# Designing a Minibinder Against the UPF0145 Protein BJF95_09690

## The target and its site

What are we trying to hold? The target is the UPF0145 protein BJF95_09690, from the Rhizobium/Agrobacterium group; the sequence shown may be only one domain of it.

Target sequence: MILTTSIDIPNRKIDRVVSIVANEVAIGLNIFKDIANNWRGFIGGRSSTSEKALKEARNACLEGLKHEAAEAGANAVIAVNVNYSQISTTGSGDILFIAATGTAVVLQEQ

The site combines three surfaces. A strand from Ala22 to Leu29 lies near further strand residues Ile87, Thr89, Ile95 and Phe97. Helical residues include Ala53, Ala57, Gly64, His67 and Glu68. A loop running from Asn30 to Arg40 displays Phe32, Ile35 and Trp39.

The binder is a 68-residue minibinder: one strand, then three helices. Its strand runs beside the target's Ala22–Leu29 strand, and the two are joined by backbone hydrogen bonds.

Starting binder sequence: SPNIFIVSMSPRGRRQFVAALKAGDEAAAAQVLLDSVERNLRRYPDDPEKQRRNRAQAAQFREILAQQ

Predicted starting complex, target first:
Amino acid sequence: MILTTSIDIPNRKIDRVVSIVANEVAIGLNIFKDIANNWRGFIGGRSSTSEKALKEARNACLEGLKHEAAEAGANAVIAVNVNYSQISTTGSGDILFIAATGTAVVLQEQ
Amino acid sequence: SPNIFIVSMSPRGRRQFVAALKAGDEAAAAQVLLDSVERNLRRYPDDPEKQRRNRAQAAQFREILAQQ
């Protein structure tokens, strides 16, 4: 399934617009142990470990977006947008959310 | 490094998760994570790696809930 940030796909006609689709991923430390880890320092530090976790989470978010589009009867998603947000339960960045949105469409068969 | 979770959620699941975190309700937060993981198991029935990962996460969250 094609995902693109563009509003069209070269040499492919859009048969119809199906719906808006969205998916979110939550990323956090294990909040159920009394762990003194600074989650804010983990994400803000841009270590190779945090970079890998953010990439995995973004990929999982986009995979879920494809699933939502397929469930709606689409074969592509255009105008894809990925947003990051953060929630603190203790005044530090405990949970990061990655949200993806897009327009689910049916492309003509080639 | 501490254990990191990566969990896809529905809009309702996110609202419930945020509400549980704001209330400091660890059991409710863990239950939302477990429900979300079980939804993801149904989402990807033919992906062995996602099945393995999601089953391991579900076991972790079930263990947390059992300690309540």

Every structure and every binding outcome here is a computed estimate; none has been measured in a laboratory. Each trial alters the parent sequence, the best design so far, and a replacement is kept only if predicted binding improves.

## Helix 2, helix 1 and the start of the strand

What happens if a charged residue in binder helix 2 becomes proline? The replacement is R43P. Arg43's side chain hydrogen-bonds to the target's Asn23 and to the backbone of Gly64, forms a salt bridge with Glu68, and rests against Gly64 and His67. Its own backbone also bonds to His67. The trial is predicted to weaken binding greatly, so the parent sequence stands. The new complex has no reliable model, so its contacts cannot be read. Proline carries no positive charge to answer Glu68, which probably matters.

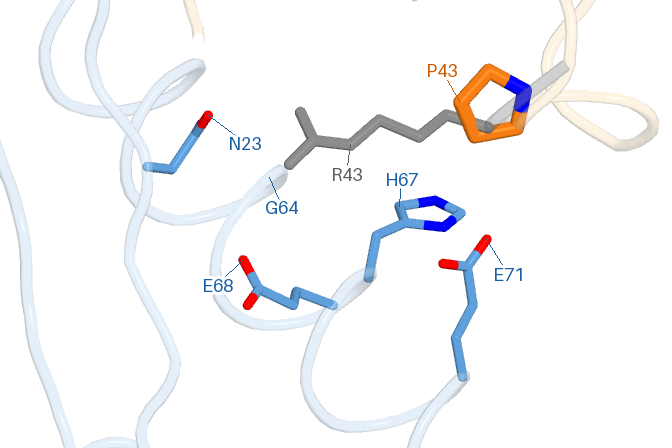
Close-up of R43P, with the old side chain in gray, the new one in orange and the target's residues, including Asn23, Gly64, His67 and Glu68, in blue. Throughout, dashed lines are the polar contacts of just the one model drawn; the text follows the consensus of the predictions, so the two can differ.

Can a greasy position in helix 1 accept a polar ring? In L21H, the binder's Leu21 starts out against the target's Thr89 and Ile95. Binding is predicted to stay about the same, and the parent sequence is unchanged. His21 keeps Ile95, gives up Thr89, and reaches Ile31 and Ser92; nearby, the binder's Ile6 also meets the target's Ile27. Histidine's sizeable ring may make up for its polarity.

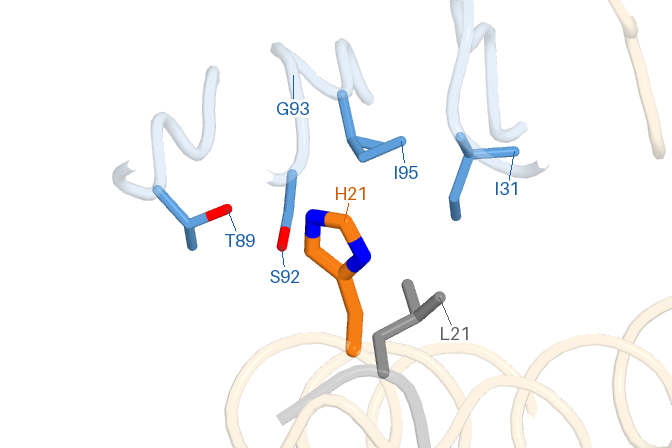
Close-up of L21H, with the target's Ile31, Thr89, Ser92, Gly93 and Ile95.

What if the strand gains a polar residue while helix 1 loses a charged one? The trial is I4Q + R14A. The binder's Ile4 touches the target's Phe42. Arg14 forms a salt bridge with Glu24, hydrogen-bonds to Ser85, and lies against Glu24 and Phe97. Together the replacements are predicted to strengthen binding, and both enter the parent sequence. Gln4 now meets Leu29, while Ala14 keeps only its touch on Glu24. The binder's Asn3 gains a side-chain hydrogen bond to the backbone of Phe32 and rests against that residue; Phe5 trades Leu29 for Ile31. The new contacts around Phe32 may outweigh the lost salt bridge, but the trial cannot divide the credit.

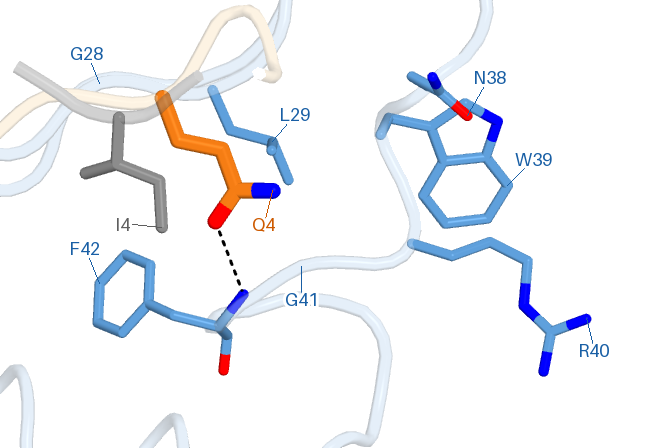
Close-up of I4Q, with the target's Leu29, Trp39 and Phe42 among the residues drawn.

## The end of helix 2, and helix 3

How much polarity will helix 2 and the loop after it take? A30S + Y44R changes two binder residues: Ala30, which sits against the target's Phe32, and Tyr44, whose side chain hydrogen-bonds to the backbone of Gly64. A large loss of binding is predicted, and neither replacement is kept. No dependable model shows the new contacts. Serine's polarity may suit Phe32 poorly, though Arg44 could equally be to blame.

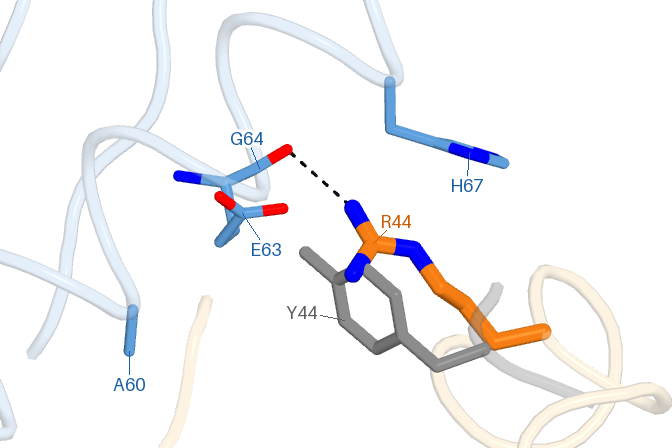
Close-up of Y44R, with the target's Ala60, Glu63, Gly64 and His67.

Does a residue matter if it has no steady contact with the target? Arg52, in binder helix 3, is such a residue, and R52H tests it. Predicted binding is about the same, so the parent sequence stays put. His52 finds no steady contact either, which fits the flat result.

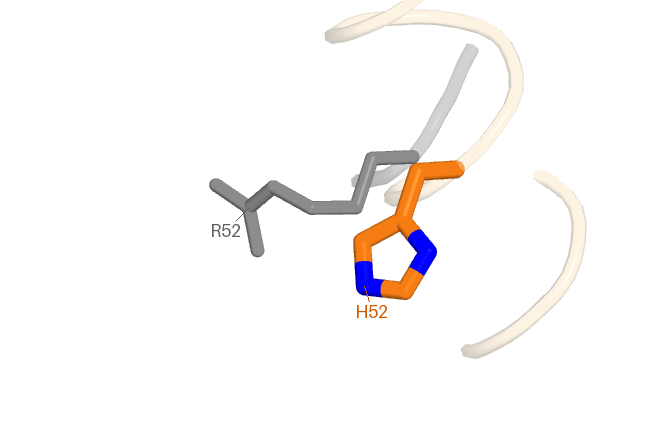
Close-up of R52H, with no target residue close enough to be drawn.

Now look at two helices that approach the target's loop. What does E26Y + F61M do? The binder's Glu26 lies against the target's Phe32 and Lys33, while Phe61 only grazes Phe32. The pair is predicted to weaken binding greatly and is dropped. Tyr26 meets Ile31 and Ile35 and hydrogen-bonds to the backbone of Thr90; Met61 rests against Phe32. Elsewhere, Phe5 gains Ile27, but Asn3 loses its hold on Phe32 and Phe17 leaves Ile31. Losing Glu26's negative charge near Lys33 may contribute, but the two replacements are not separated.

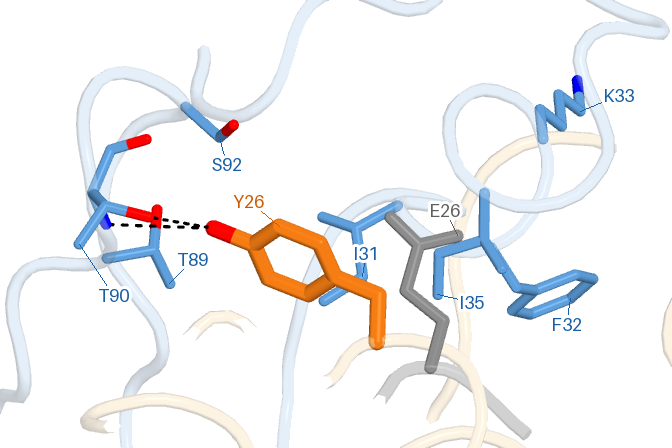
Close-up of E26Y, with the target's Ile31, Phe32, Lys33, Ile35 and Thr90 among the residues drawn.

## Helix 1 and the binder's strand

Histidine has been tried at position 21; what about a smaller polar residue? L21N again begins with the binder's Leu21 against the target's Thr89 and Ile95. This time binding is predicted to weaken, and leucine remains. Asn21 touches the same two residues, but the binder's Asn3 loses its contacts with Asn30 and Phe32. Asparagine is polar, and unlike histidine it has no ring to offer Ile95, which may explain the difference.

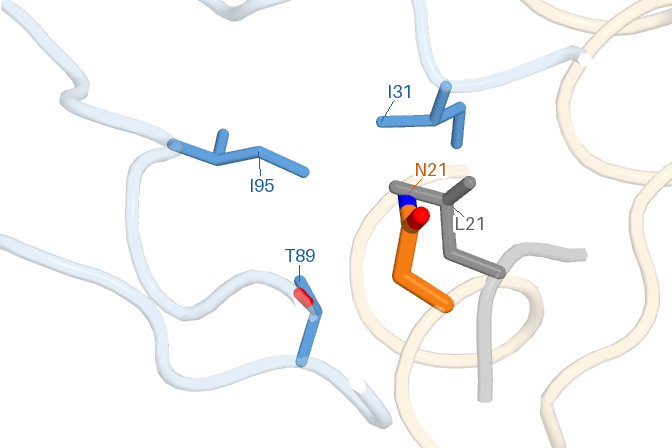
Close-up of L21N, with the target's Ile31, Thr89 and Ile95.

Can a strand residue grow slightly and keep its hydrogen bond? In S8N, the binder's Ser8 begins with a side-chain hydrogen bond to the target's Asn23. The replacement is predicted to weaken binding greatly, and serine stays. Asn8 does keep the bond. Around it, however, Arg43 loses its own bond to Asn23 and its contact with Gly64, and Asn3 leaves Phe32. New touches, Pro2 on Trp39 and Tyr44 on His67, do not compensate. The larger side chain may crowd Arg43.

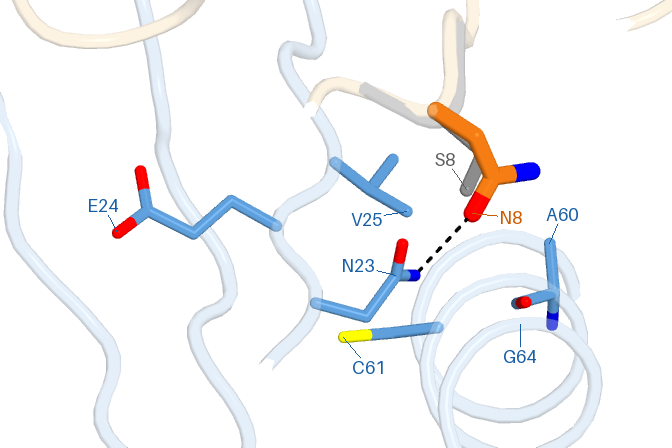
Close-up of S8N, with the target's Asn23, Glu24 and Gly64 among the residues drawn.

What if the next contact along the strand becomes acidic? M9E replaces the binder's Met9, which pairs backbone to backbone with the target's Glu24 and rests against Glu24 and Ala26. The prediction is a large loss, and methionine is retained. The new complex cannot be modelled dependably. A negative charge beside Glu24 would be expected to repel it.

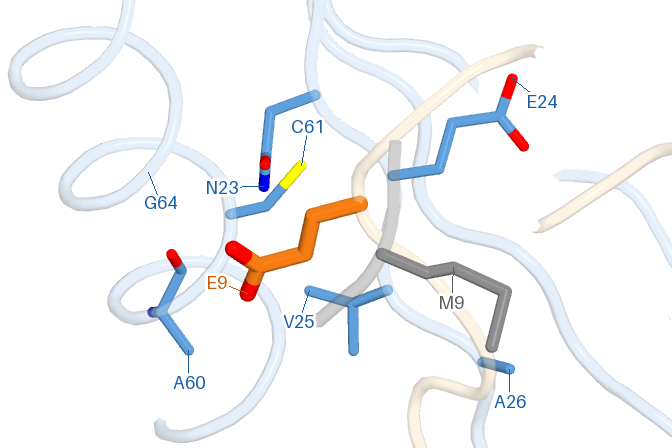
Close-up of M9E laid onto the earlier design's pose, with the target's Asn23, Glu24 and Ala26 among the residues drawn.

How does the interface respond when one aromatic ring shrinks and another appears? The trial is F5H + V18W. The binder's Phe5 touches the target's Ala26, Gly28 and Ile31 and pairs with Gly28 through the backbone; Val18 sits against Ile87 and Phe97. Much weaker binding is predicted, so both old residues stay. Trp18 keeps its two contacts, but His5 touches only Leu29 and its backbone pairing is gone. Asn3 loses its pairing with Asn30 as well, while Leu33 gains Leu29. Histidine's polarity may suit this greasy patch poorly, though Trp18 is not cleared.

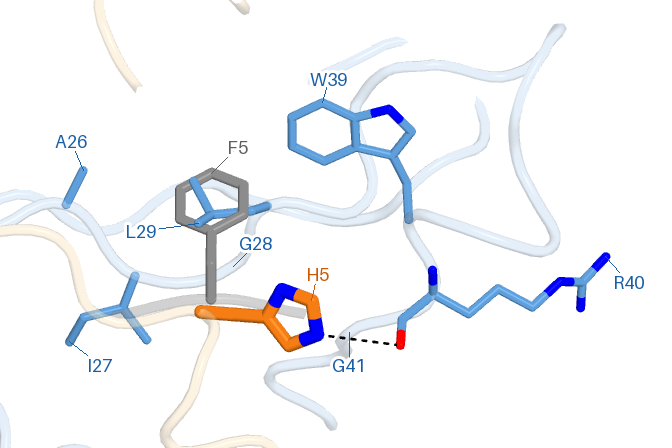
Close-up of F5H, with the target's Ala26, Ile27, Gly28 and Leu29 among the residues drawn.

## Helix 2 and the binder's first residues

Is a positive charge at position 43 enough, and can position 33 be acidic? L33E + R43K asks both at once. The binder's Leu33 sits against the target's Phe32; Arg43 bonds to Asn23 and the backbone of Gly64, touches Gly64 and His67, and bridges to Glu68. The pair is predicted to weaken binding greatly and is set aside. Without a trustworthy model there are no new contacts to compare. A charged glutamate is a poor match for Phe32, but Lys43 may share the blame.

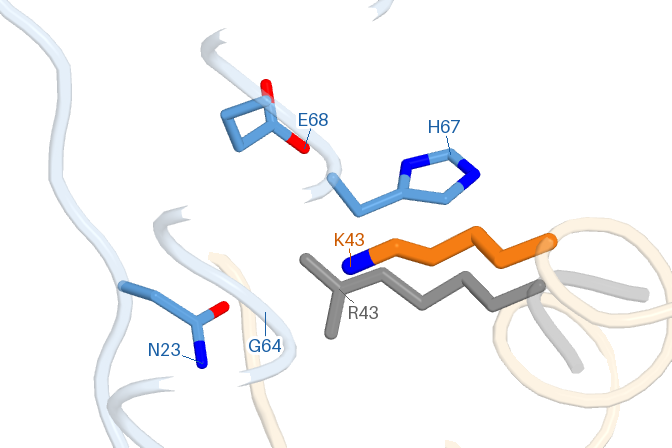
Close-up of R43K, with the target's Asn23, Gly64, His67 and Glu68.

Would a large ring help near the binder's first residue? In P2F, Pro2 has only a slight contact with the target's Ile35. The replacement is predicted to weaken binding, and proline stays. Phe2 makes the same slight contact, so the contacts do not explain the loss.

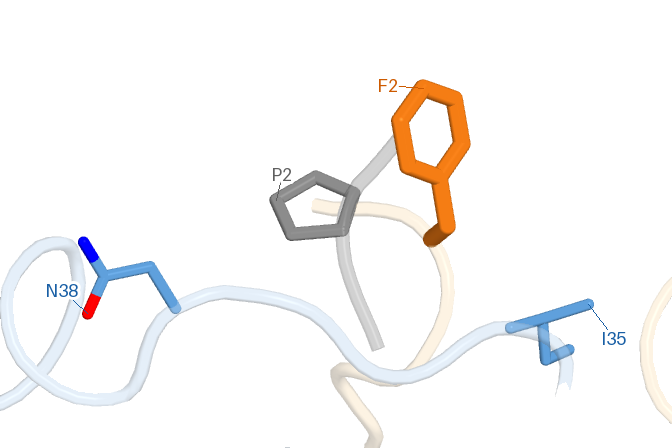
Close-up of P2F, with the target's Ile35 and Asn38.

What if both helix 2 residues facing the target's Phe32 change? The trial is A30R + L33I, and the binder's Ala30 and Leu33 each rest against that ring. Binding is predicted to weaken greatly; the parent sequence holds. Again no model is firm enough to read. Arginine's bulk and charge beside Phe32 are the likelier trouble, but Ile33 is not tested alone.

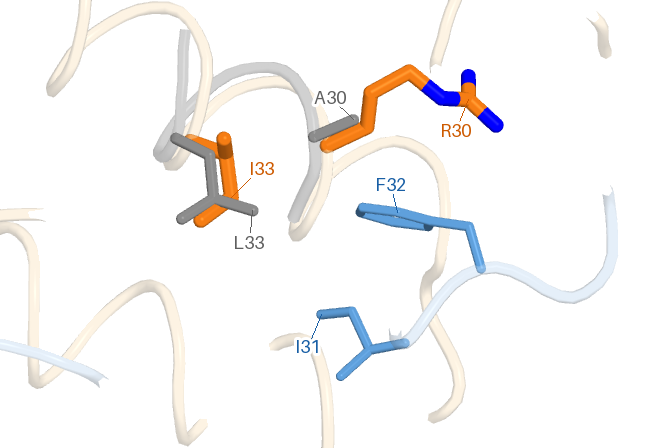
Close-up of A30R + L33I, with the target's Ile31 and Phe32.

Can two anchors become small and polar together? M9T + R43S alters the binder's Met9, which pairs with the target's Glu24 and touches Glu24 and Ala26, and Arg43, with its bonds to Asn23, Gly64 and Glu68 and its contact with His67. The result is another large predicted loss, and neither is adopted. The new contacts cannot be modelled reliably. Serine cannot form the salt bridge with Glu68, which may contribute, but the trial does not isolate it.

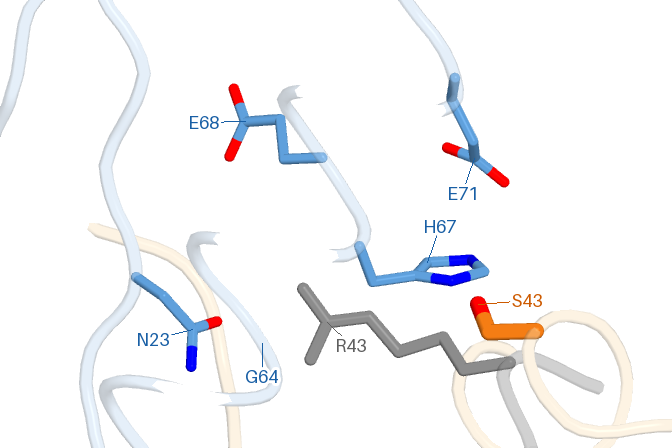
Close-up of R43S, with the target's Asn23, Gly64, His67 and Glu68 among the residues drawn.

## Helix 3, the first residues and helix 2

Does trimming a greasy side chain matter? I64V acts in helix 3, where the binder's Ile64 rests against the target's Phe32 and Ile35. It is predicted to strengthen binding, and Val64 joins the parent sequence. Val64 touches the same two residues, and Pro2 now reaches Phe32. The slightly smaller side chain may fit more easily.

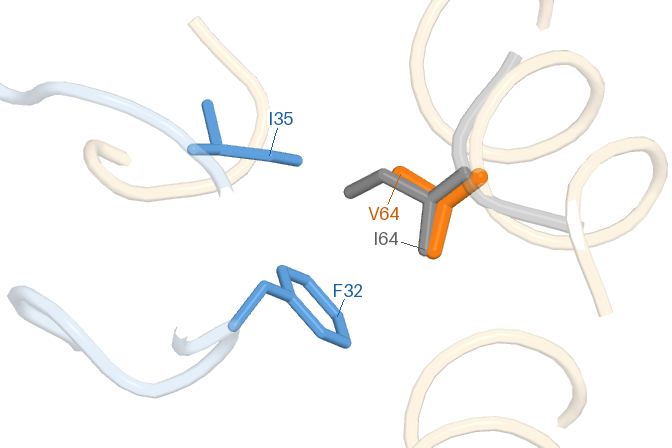
Close-up of I64V, with the target's Phe32 and Ile35.

What if position 4 goes back to isoleucine, with Ala14 left in place? In Q4I, the binder's Gln4 starts against the target's Trp39. The reversal is predicted to weaken binding, so glutamine stays. Ile4 returns to Phe42, while Pro2 loses Phe32 and Ile35 and Asn3 loses Asn30. A polar side chain seems to suit this spot better. That supports Gln4 as a useful part of the earlier pair, though Ala14's share remains unknown.

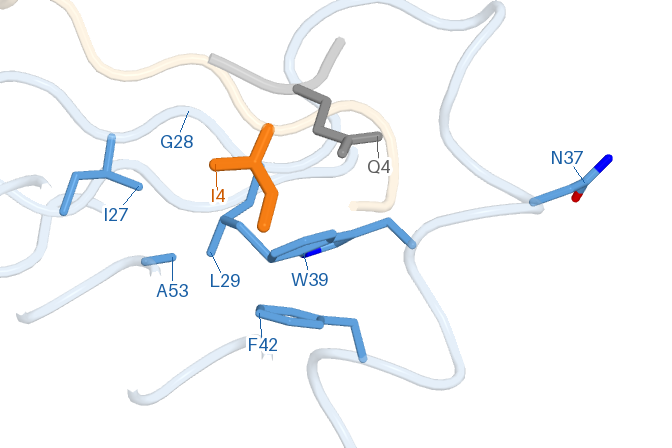
Close-up of Q4I, with the target's Leu29, Trp39 and Phe42 among the residues drawn.

Can proline replace a residue rich in hydrogen bonds? N3P puts this to the binder's Asn3, which pairs with the target's Asn30 through the backbone, touches Asn30 and Phe32, and sends side-chain hydrogen bonds to the backbone of Ile31, Phe32 and Ile35. Stronger binding is predicted, and Pro3 enters the parent sequence. It rests against Ile27 and Ala53 and pairs with Trp39 through the backbone. Gln4 leaves Trp39, pairs with Gly28, touches Asn30 and hydrogen-bonds to the backbone of Ile31; Pro2 gives up Phe32 and Ile35. Greasy proline probably suits Ile27 and Ala53.

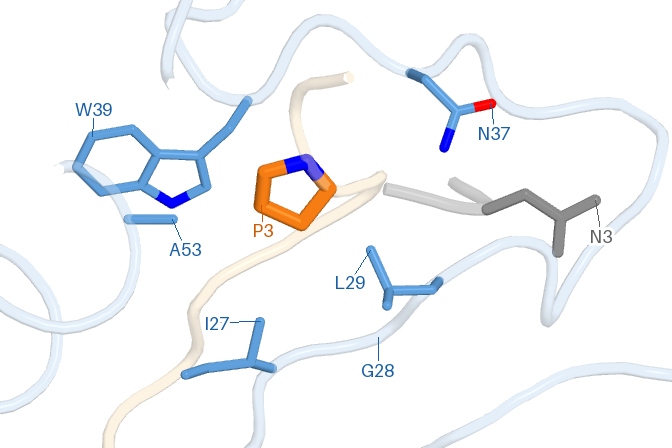
Close-up of N3P, with the old binder laid onto the new pose and the target's Ile27, Trp39 and Ala53 among the residues drawn.

Does position 30 accept something larger but still greasy? With A30L, the binder's Ala30 again begins against the target's Phe32. Predicted binding is about the same, and alanine remains. Leu30 keeps Phe32. Pro3 gains Phe42, Ala29 gains Phe32 and Val64 gains Asp34, while Phe5 loses Ile31, Leu21 loses Thr89 and Phe61 loses Phe32. These exchanges may roughly cancel.

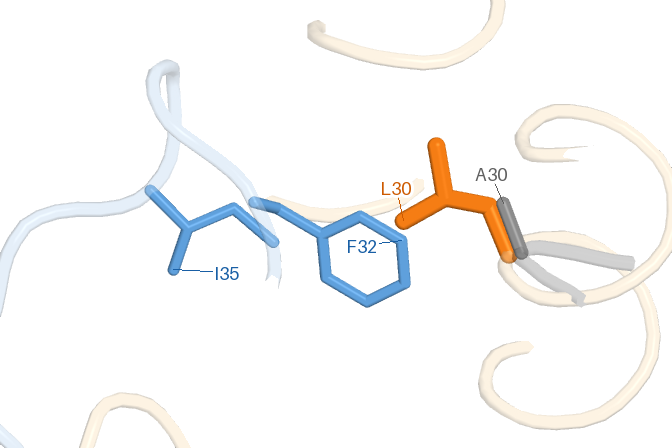
Close-up of A30L, with the target's Phe32 and Ile35.

## The whole interface

Where does this leave us? The best design is the parent sequence carrying N3P, I4Q, R14A and I64V, and it is predicted to bind far more strongly than the starting design.

Final binder sequence: SPPQFIVSMSPRGARQFVAALKAGDEAAAAQVLLDSVERNLRRYPDDPEKQRRNRAQAAQFREVLAQQ

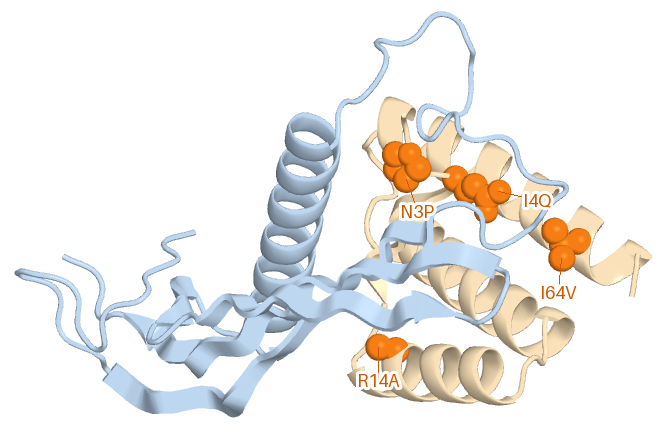
The whole final complex, with the target in pale blue, the binder in pale orange and the side chains that differ from the start as orange spheres.

## What this target wants from a binder

Which positions carry the interface? On the binder's strand, the predictions favor Phe5 against the target's Ala26, Gly28 and Ile31, Ser8 at Asn23, and Met9 beside Glu24. An acidic residue at position 9 is best avoided, as is the larger asparagine at position 8. Histidine at position 5 looks doubtful, though it was tried only alongside another replacement.

Before the strand's main pairing, the predictions favor proline at positions 2 and 3 and polar glutamine at position 4. Alanine at position 14 is compatible with the best design, but its own effect is unknown.

In helix 1, position 21 favors leucine; histidine is tolerated, while asparagine costs binding. In helix 2, position 30 wants a small or greasy side chain against the target's Phe32. Serine and arginine there both coincide with large losses, each in a pair. Leu33 is worth keeping, although its replacements were never tested alone.

Arg43 deserves particular care, since it links the target's Asn23, Gly64 and Glu68. Proline there is predicted to be very costly; lysine and serine appear only in losing pairs. In helix 3, valine at position 64 is favored over isoleucine, while position 52, away from the target, tolerates histidine.

Overall, the predictions favor greasy side chains around Phe32 and Ile95, a positive charge facing Glu68, and no added negative charge beside Glu24.